The nanobody covers a largely helical patch on inositol-1-monophosphatase from Alphaproteobacteria. A helix near the enzyme's N terminus and another further along the chain form a surface where leucine, alanine and proline side chains sit among charged ones.

Target sequence: MLDVLTPLAHEAGDLALSHFRNLGRDAVAEKGPLDLVTIADREVEALVTKRLRQAFPEDGVLGEEGGHTRGTSGRVWIIDPIDGTFNFVRGLDDWAVSIGLMQDGRPVAGIVHAPAMGVTLSGGVDAAPLLNGRPLPPLTGFSRDRALVGVGLGQSVPAPERIEMLRVLMQDLGIVFRHCNATTISLIELATGEVDGHVGYGESAWDVMGAWPVLTALGAVSTVDWARTPLDAKLRFVIGKPELVEACRSLGREAWLSPAAP

Starting nanobody (VHH): QVQLVESGGGMVQPGGSLRLSCAASGFTLSNFSMSWVRRAPGKGPEWVSYIMKNGRLKIYADSVKGRFTISRDNAKNTLYLQMNSLKPEDTALYYCAREEFIDGEFKDYWGQGTQVTVSS

A model of the two together, with the target as the first chain:
């Protein structure tokens, strides 16, 4: 599984990185920067999809750009060709290729490759969690008074609701947050223990699936029940160290779509 | 100029073996991922095998898996396809292909092909 995914993620990452390094050249003679990232997204997704179909011809594929191709095997590959596209367009390194595998409604394997940062996270239920090929230890060492969470502030979620999530973190829970504008990068930081969890408002399955099975293999828990979650759903969730998730449990509930009482 | 020249084809009985070669010139083979593609009489192209530019990943079509082995010798700028346990359905014109993206689409650069005929 990872013997296919790892070289594939690097092939995809090299293609994305080539586009990234050429953003400022003669791009002005064409369309704007958003058109250039759209081309990069489509090319990376096409490459990954082609390789997955070659390697696993009976598996389904769900991509951010190309939609859902159903397979016959009960396996679905979930692709985000470039997560953190705003950072990408701005020339910031915080972006990644994400490839995840679901089998019979459960996350089982994944890889996140951030080529501009030189970071690759991989693993799953049957593969050891690795960072740049090195084993990662299980997540441990939670201290409430030093807790730090990553946040996802998806534009699909109205601003008042995103503000309310931050208010609950800061005011009600007293938990410090960081926002890097790329969910895959925040999830890598969780895997390395640099943050204790991630609170996501508005992510899609393809934003999280590359990291998800790696994180659960490291001992992360979450508020998401994938068996009951449509793959096209926008998520409101918490994933992280068990103590962090328990402290933030209210943040990952769909009931937060309703206005909070003053 | 970019050229791909396939060789090593021929006639062989079922169960036999052949080794195809693809000599690349006008470019450095190690900078590109490569594929073998075949075209049976009256049929469209069928992808056979893929090898990554650094050789770390090899992928085979189900119809040839376990029988065919793709390899590359970057020092000789040459791609190979070892074909064992050949079957009549393997009869085709075999091409090596250099993979390219043009305007967001795959567009392979192909050689002229080498004929493989498997018949009793």
């Amino acid at each position: 599984m990872l013997d296919v995914l790892t070289p594939l993620a690097h092939e995809a990452g090299d293609l994305a990185l080539s586009h990234f390094r050429n953003l400022g050249r003669d791009a002005v003679a064409e369309k704007g920067p958003l058109d250039l990232v759209t081309i990069a997204d489509r090319e990376v997704e096409a490459l990954v999809t082609k390789r997955l179909r070659q390697a696993f011809p009976e598996d389904g594929v769900l991509g951010e750009e190309g939609g859902h191709t159903r397979g016959t095997s009960g396996r679905v590959w979930i692709i985000d060709p470039i997560d953190g596209t705003f950072n990408f367009v701005r020339g910031l390194d915080d972006w990644a290729v994400s490839i995840g595998l679901m089998q019979d409604g459960r996350p089982v394997a994944g890889i996140v490759h951030a080529p501009a940062m030189g970071v690759t996270l991989s693993g799953g239920v049957d593969a050891a969690p690795l960072l740049n090929g090195r084993p990662l230890p299980p997540l441990t060492g939670f201290s409430r008074d030093r807790a730090l969470v990553g946040v996802g502030l998806g534009q699909s979620v109205p601003a008042p609701e995103r503000i309310e999530m931050l208010r609950v973190l800061m005011q009600d829970l007293g938990i410090v947050f960081r926002h890097c504008n790329a969910t895959t990068i925040s999830l890598i930081e969780l895997a390395t223990g640099e943050v204790d969890g991630h609170v996501g408002y508005g992510e899609s399955a393809w934003d999280v699936m590359g990291a998800w099975p790696v994180l659960t293999a490291l001992g992360a828990v979450s508020t998401v029940d994938w068996a009951r979650t449509p793959l096209d759903a926008k998520l409101r969730f918490v994933i992280g160290k068990p103590e962090l998730v328990e402290a933030c449990r209210s943040l990952g509930r769909e009931a937060w779509l309703s206005p909070a009482a003053p | 100029q970019v050229q791909l020249v396939e060789s090593g084809g021929g006639m062989v009985q079922p169960g036999g073996s052949l080794r195809l070669s693809c000599a690349a010139s006008g470019f450095t083979l190690s900078n590109f991922s490569m594929s073998w593609v075949r075209r049976a009489p009256g049929k469209g192209p069928e992808w056979v095998s893929y090898i990554m530019k650094n050789g770390r990943l090899k992928i085979y079509a189900d119809s040839v898996k376990g029988r065919f082995t793709i390899s590359r010798d970057n020092a000789k700028n040459t791609l190979y396809l070892q074909m064992n346990s050949l079957k009549p359905e393997d009869t085709a014109l075999y091409y090596c292909a250099r993979e390219e993206f043009i305007d967001g689409e795959f567009k392979d650069y192909w050689g002229q092909g080498t004929q493989v005929t498997v018949s009793s």

Numbering runs sequentially along each chain and follows no antibody scheme. Every structure and effect described here comes from a computer prediction of the interface, with nothing measured.

In the starting model, the binder's CDR2 puts M52 against target P7 and E11, L57 against P7, and I59 against Q54 and A55. Binder Y50 hydrogen bonds to target E11 and R51, S33 in CDR1 also bonds to E11, and framework W47 rests on Q54. In CDR3, E99 forms salt bridges with target K50 and R51, while F101, G104 and F106 lie mainly along the helix that carries target E43. Each design is made from the best one so far, which I call the reference, beginning with this nanobody.

The first edit is G104V, in CDR3. Of the reference and this variant, the better predicted binder is the reference, by a wide margin. G104 makes a backbone hydrogen bond to target E43, and with valine there the nanobody cannot be placed on the target with confidence. Glycine allows backbone angles that a beta-branched residue resists, so the loop may need it to reach E43.

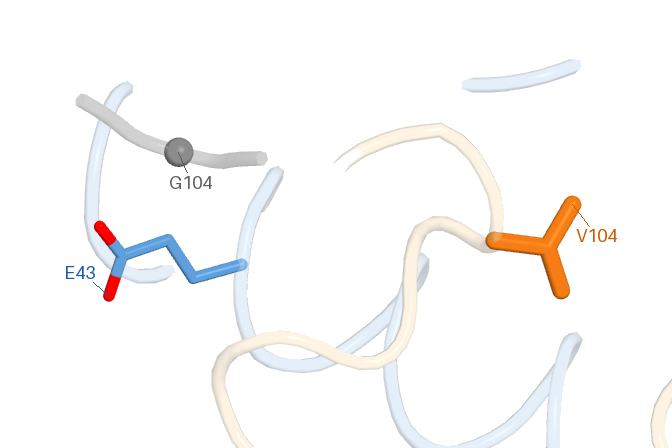
Close-up of G104V near target E43, overlaid on the reference pose, with the old side chain in gray, the new one in orange and target residues in blue. Each close-up shows one of several predicted models, with close polar atoms joined by dashes; a bond that most other predictions lack is treated as absent in the text.

F101L, also in CDR3, is predicted to make the nanobody bind more strongly than the reference. Phenylalanine lies against target L15, E43 and L47, whereas leucine keeps only the E43 contact. However, binder D103 gains a backbone hydrogen bond to E43, even though this brings their negative charges close. My reading is that the smaller hydrophobic side chain lets the loop settle differently against the helix. F101L is carried forward as the new reference.

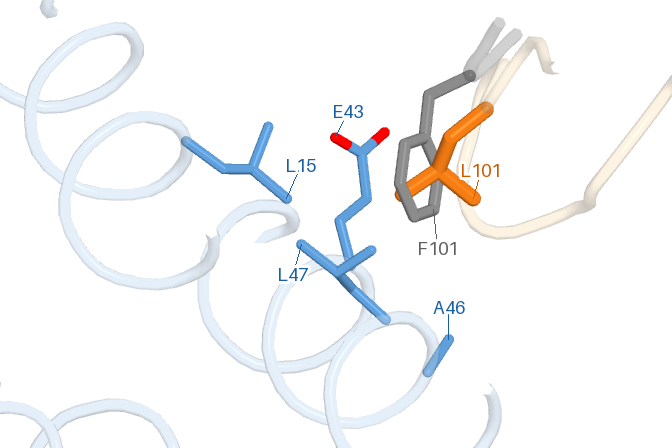
F101L with target L15, E43, A46 and L47.

With K107Y, further along CDR3, modelled binding strength is far lower than for the reference. K107 has no consistent contact with the target, yet the tyrosine variant has no reliable binding pose. The contacts do not explain this, and the lysine stays.

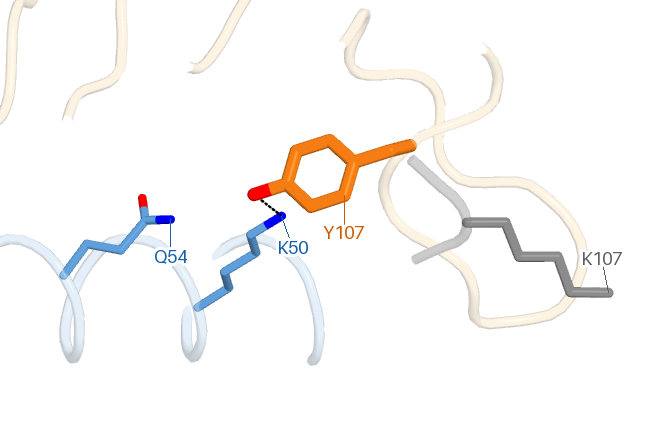
K107Y with target K50 and Q54.

G104V comes up again, now on top of F101L, and predicted affinity shows a steep decline from the reference. The glycine still makes its backbone hydrogen bond to target E43 in this background, and valine again leaves the nanobody's placement uncertain. The apparent need for glycine holds with either phenylalanine or leucine at binder position 101.

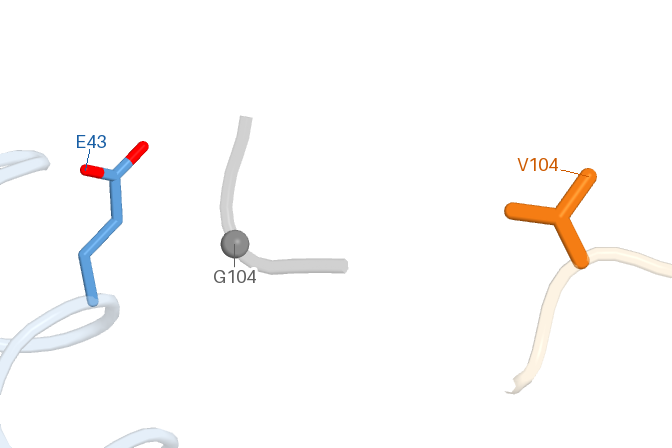
G104V overlaid on the reference pose, beside target E43.

The computed effect of L101K on binding is strongly negative. Leucine rests against target E43, so a lysine might look like a natural salt bridge partner, but no convincing complex emerges. The position also lies near target L15 and L47, and a charge may be poorly tolerated beside those nonpolar side chains.

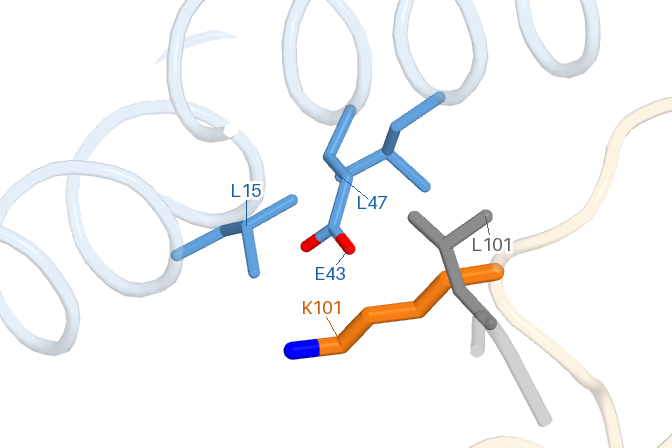
L101K overlaid on the reference pose, with target L15, E43 and L47.

Between the reference and the CDR3 variant D108S, the reference is expected to be much the better binder. D108 only grazes target K50, but with serine the binding pose becomes uncertain. The aspartate could offer longer-range attraction to that lysine or help shape the loop, though so slight a contact cannot settle the matter.

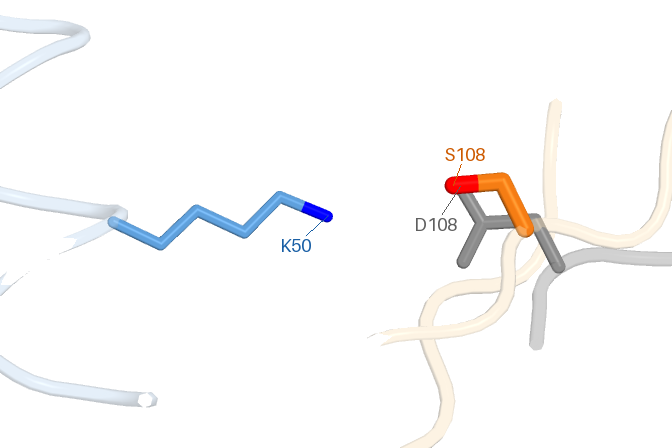
D108S with target K50.

R56A, in CDR2, is predicted to make the nanobody a far stronger binder than the reference. Arginine and alanine both just brush target P7, so the contacts offer no explanation. Possibly a long, flexible, charged side chain at the rim carries a cost that no partner repays. The reference now contains F101L and R56A.

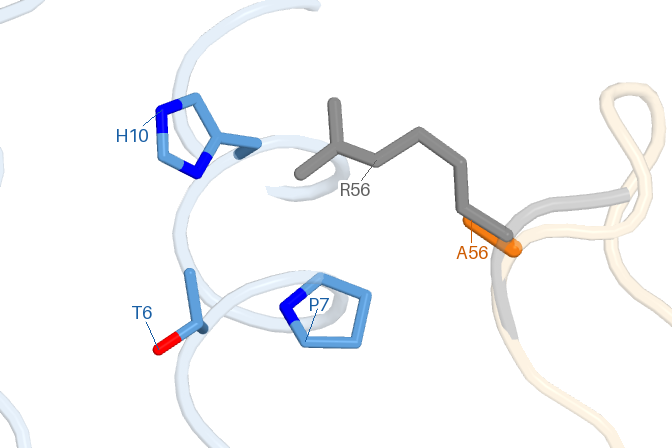
R56A with target T6, P7 and H10.

For M52K, also in CDR2, computed binding strength falls far below that of the reference. Methionine lies against target P7 and E11, while the lysine variant finds no dependable pose. Although E11 is acidic, the useful interaction is probably nonpolar contact with the proline ring and the glutamate's carbon chain. Burying a charged amine there could cost more than pairing with E11 returns.

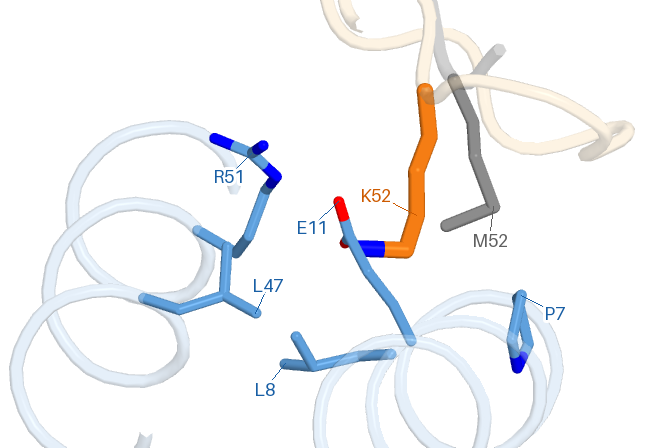
M52K overlaid on the reference pose, with target P7, L8, E11, L47 and R51.

Back in CDR3, L101P brings a large drop in predicted affinity from the reference. Proline touches target E43 as leucine does, and binder E99 is no longer close to target E11. Separating like charges should not hurt in itself, so the contacts leave the drop unexplained. Proline restricts the backbone and removes its amide hydrogen, which may distort the loop.

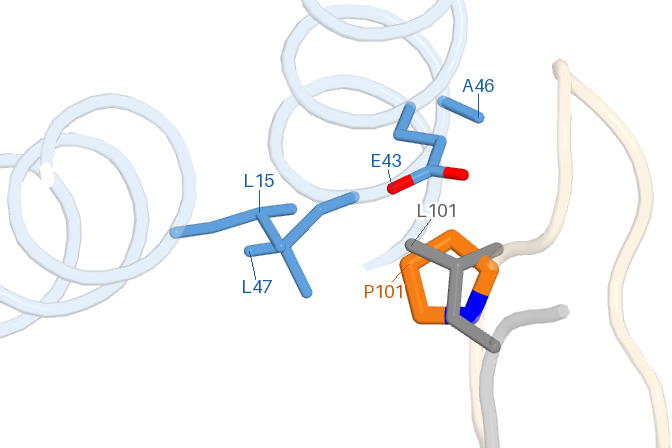
L101P with target L15, E43, A46 and L47.

The modelled effect of F106I, in the same loop, is negative. Isoleucine meets target A46, L47 and K50, just as phenylalanine does. Elsewhere, binder L101 picks up target L15, but binder D103 moves away from E43 and loses its backbone hydrogen bond. The broad aromatic ring may cover this stretch of helix better and hold the loop in a better position, and F106 is retained.

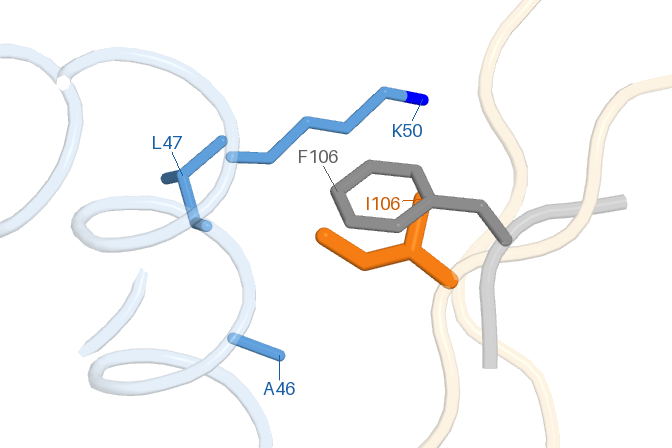
F106I with target A46, L47 and K50.

Of the reference and the CDR3 variant E99L, the predictions heavily favor the reference. E99 forms salt bridges with target K50 and R51, despite sitting near the like charge of target E11. Leucine cannot make those bridges, and the variant has no well-defined placement. The attraction to the basic residues apparently outweighs the repulsion from the acidic one.

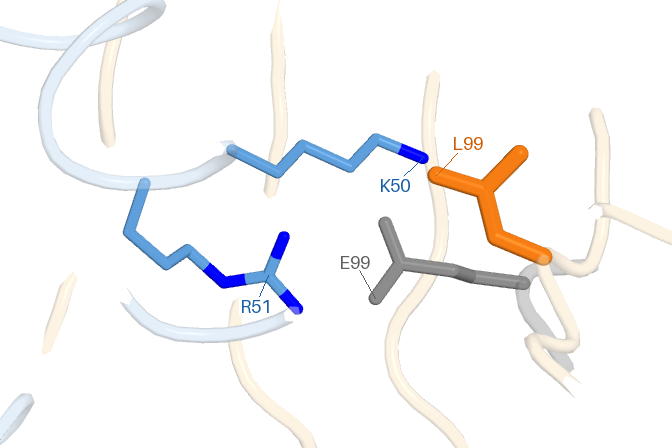
E99L overlaid on the reference pose, with target K50 and R51.

D103M, also in CDR3, is expected to leave the nanobody about as strong a binder as the reference. Methionine keeps the backbone hydrogen bond to target E43, removes the negative charge beside it and adds a contact with target I39. That sounds helpful, but the even result suggests that the backbone matters more here than the side chain. The edit is not carried forward.

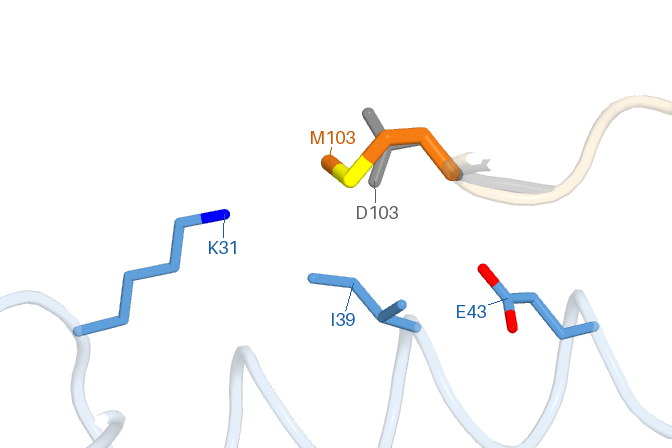
D103M with target K31, I39 and E43.

Predicted binding strength for L101Y is much lower than for the reference. Tyrosine keeps leucine's contact with target E43 and adds A46, but binder D103 loses its backbone hydrogen bond to E43. Binder D103 and E99 also draw away from target E43 and E11, respectively. This looks roughly like F101L in reverse, with a bulky ring perhaps holding the neighboring backbone off the helix.

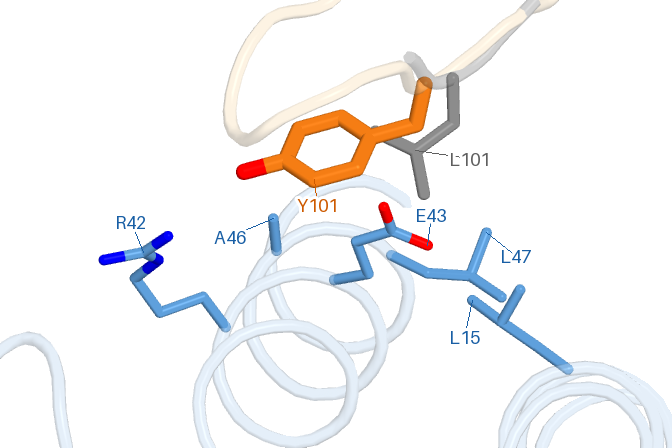
L101Y with target L15, R42, E43, A46 and L47.

In CDR2, Y50N has a strongly negative effect on computed binding. Tyrosine hydrogen bonds to target E11 and R51 and also lies against R51, whereas asparagine only skims R51 and Q54. Binder S33 gains a hydrogen bond to R51 and binder E99 is no longer near E11, but these changes do not make up the loss. Asparagine is probably too short to stand in for the ring and its hydroxyl.

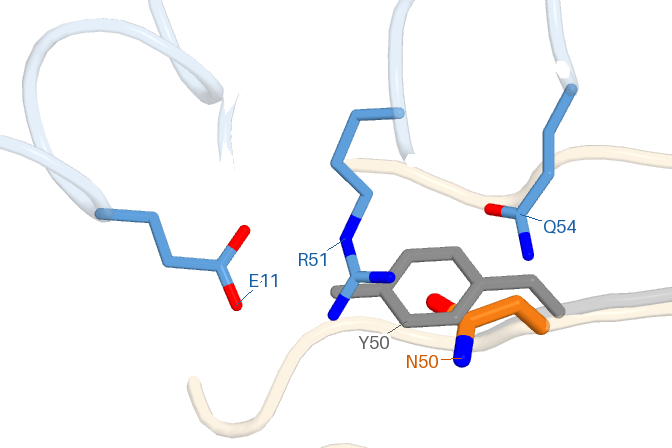
Y50N with target E11, R51 and Q54.

The best design overall combines F101L and R56A. It has a confidently modelled interface and is predicted to bind far better than the starting nanobody.

Final sequence: QVQLVESGGGMVQPGGSLRLSCAASGFTLSNFSMSWVRRAPGKGPEWVSYIMKNGALKIYADSVKGRFTISRDNAKNTLYLQMNSLKPEDTALYYCAREELIDGEFKDYWGQGTQVTVSS

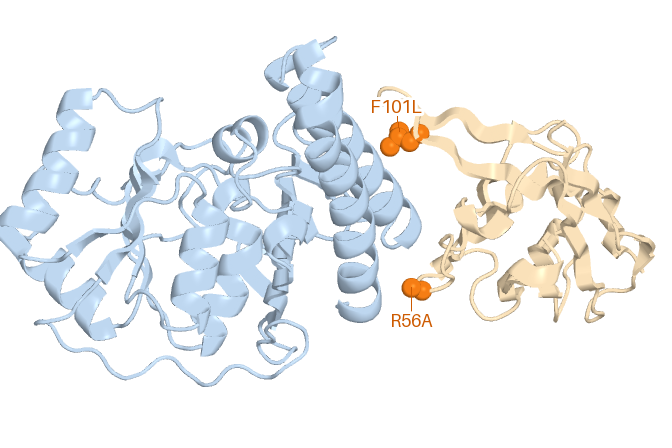
The whole final complex, with the target in pale blue, the binder in pale orange and the side chains changed by F101L and R56A as orange spheres.

For this target, the predictions favor a polar center flanked by nonpolar contacts. At the center, the binder does best with an acid at position 99 to meet target K50 and R51, and a tyrosine at 50 to reach target E11 and R51. On the flanks, methionine at binder position 52 suits target P7, and an aromatic ring at 106 suits target A46, L47 and K50. Binder W47, L57 and I59 complete the modelled contact surface, although no edit tests them.

Near target E43, the preferred CDR3 makes backbone hydrogen bonds through positions 103 and 104. That goes with a medium-sized aliphatic residue at 101 and glycine at 104, while 103 accepts either aspartate or methionine. At the binder's rim, alanine is favored over arginine at 56, but K107 and D108 are best kept despite having little or no direct contact.

The predictions argue against putting lysine at binder position 52 or 101 just because a target glutamate is nearby. They also disfavor proline or an aromatic ring at 101, valine at 104, a smaller side chain at 50 or 106, and a nonpolar replacement for the acid at 99.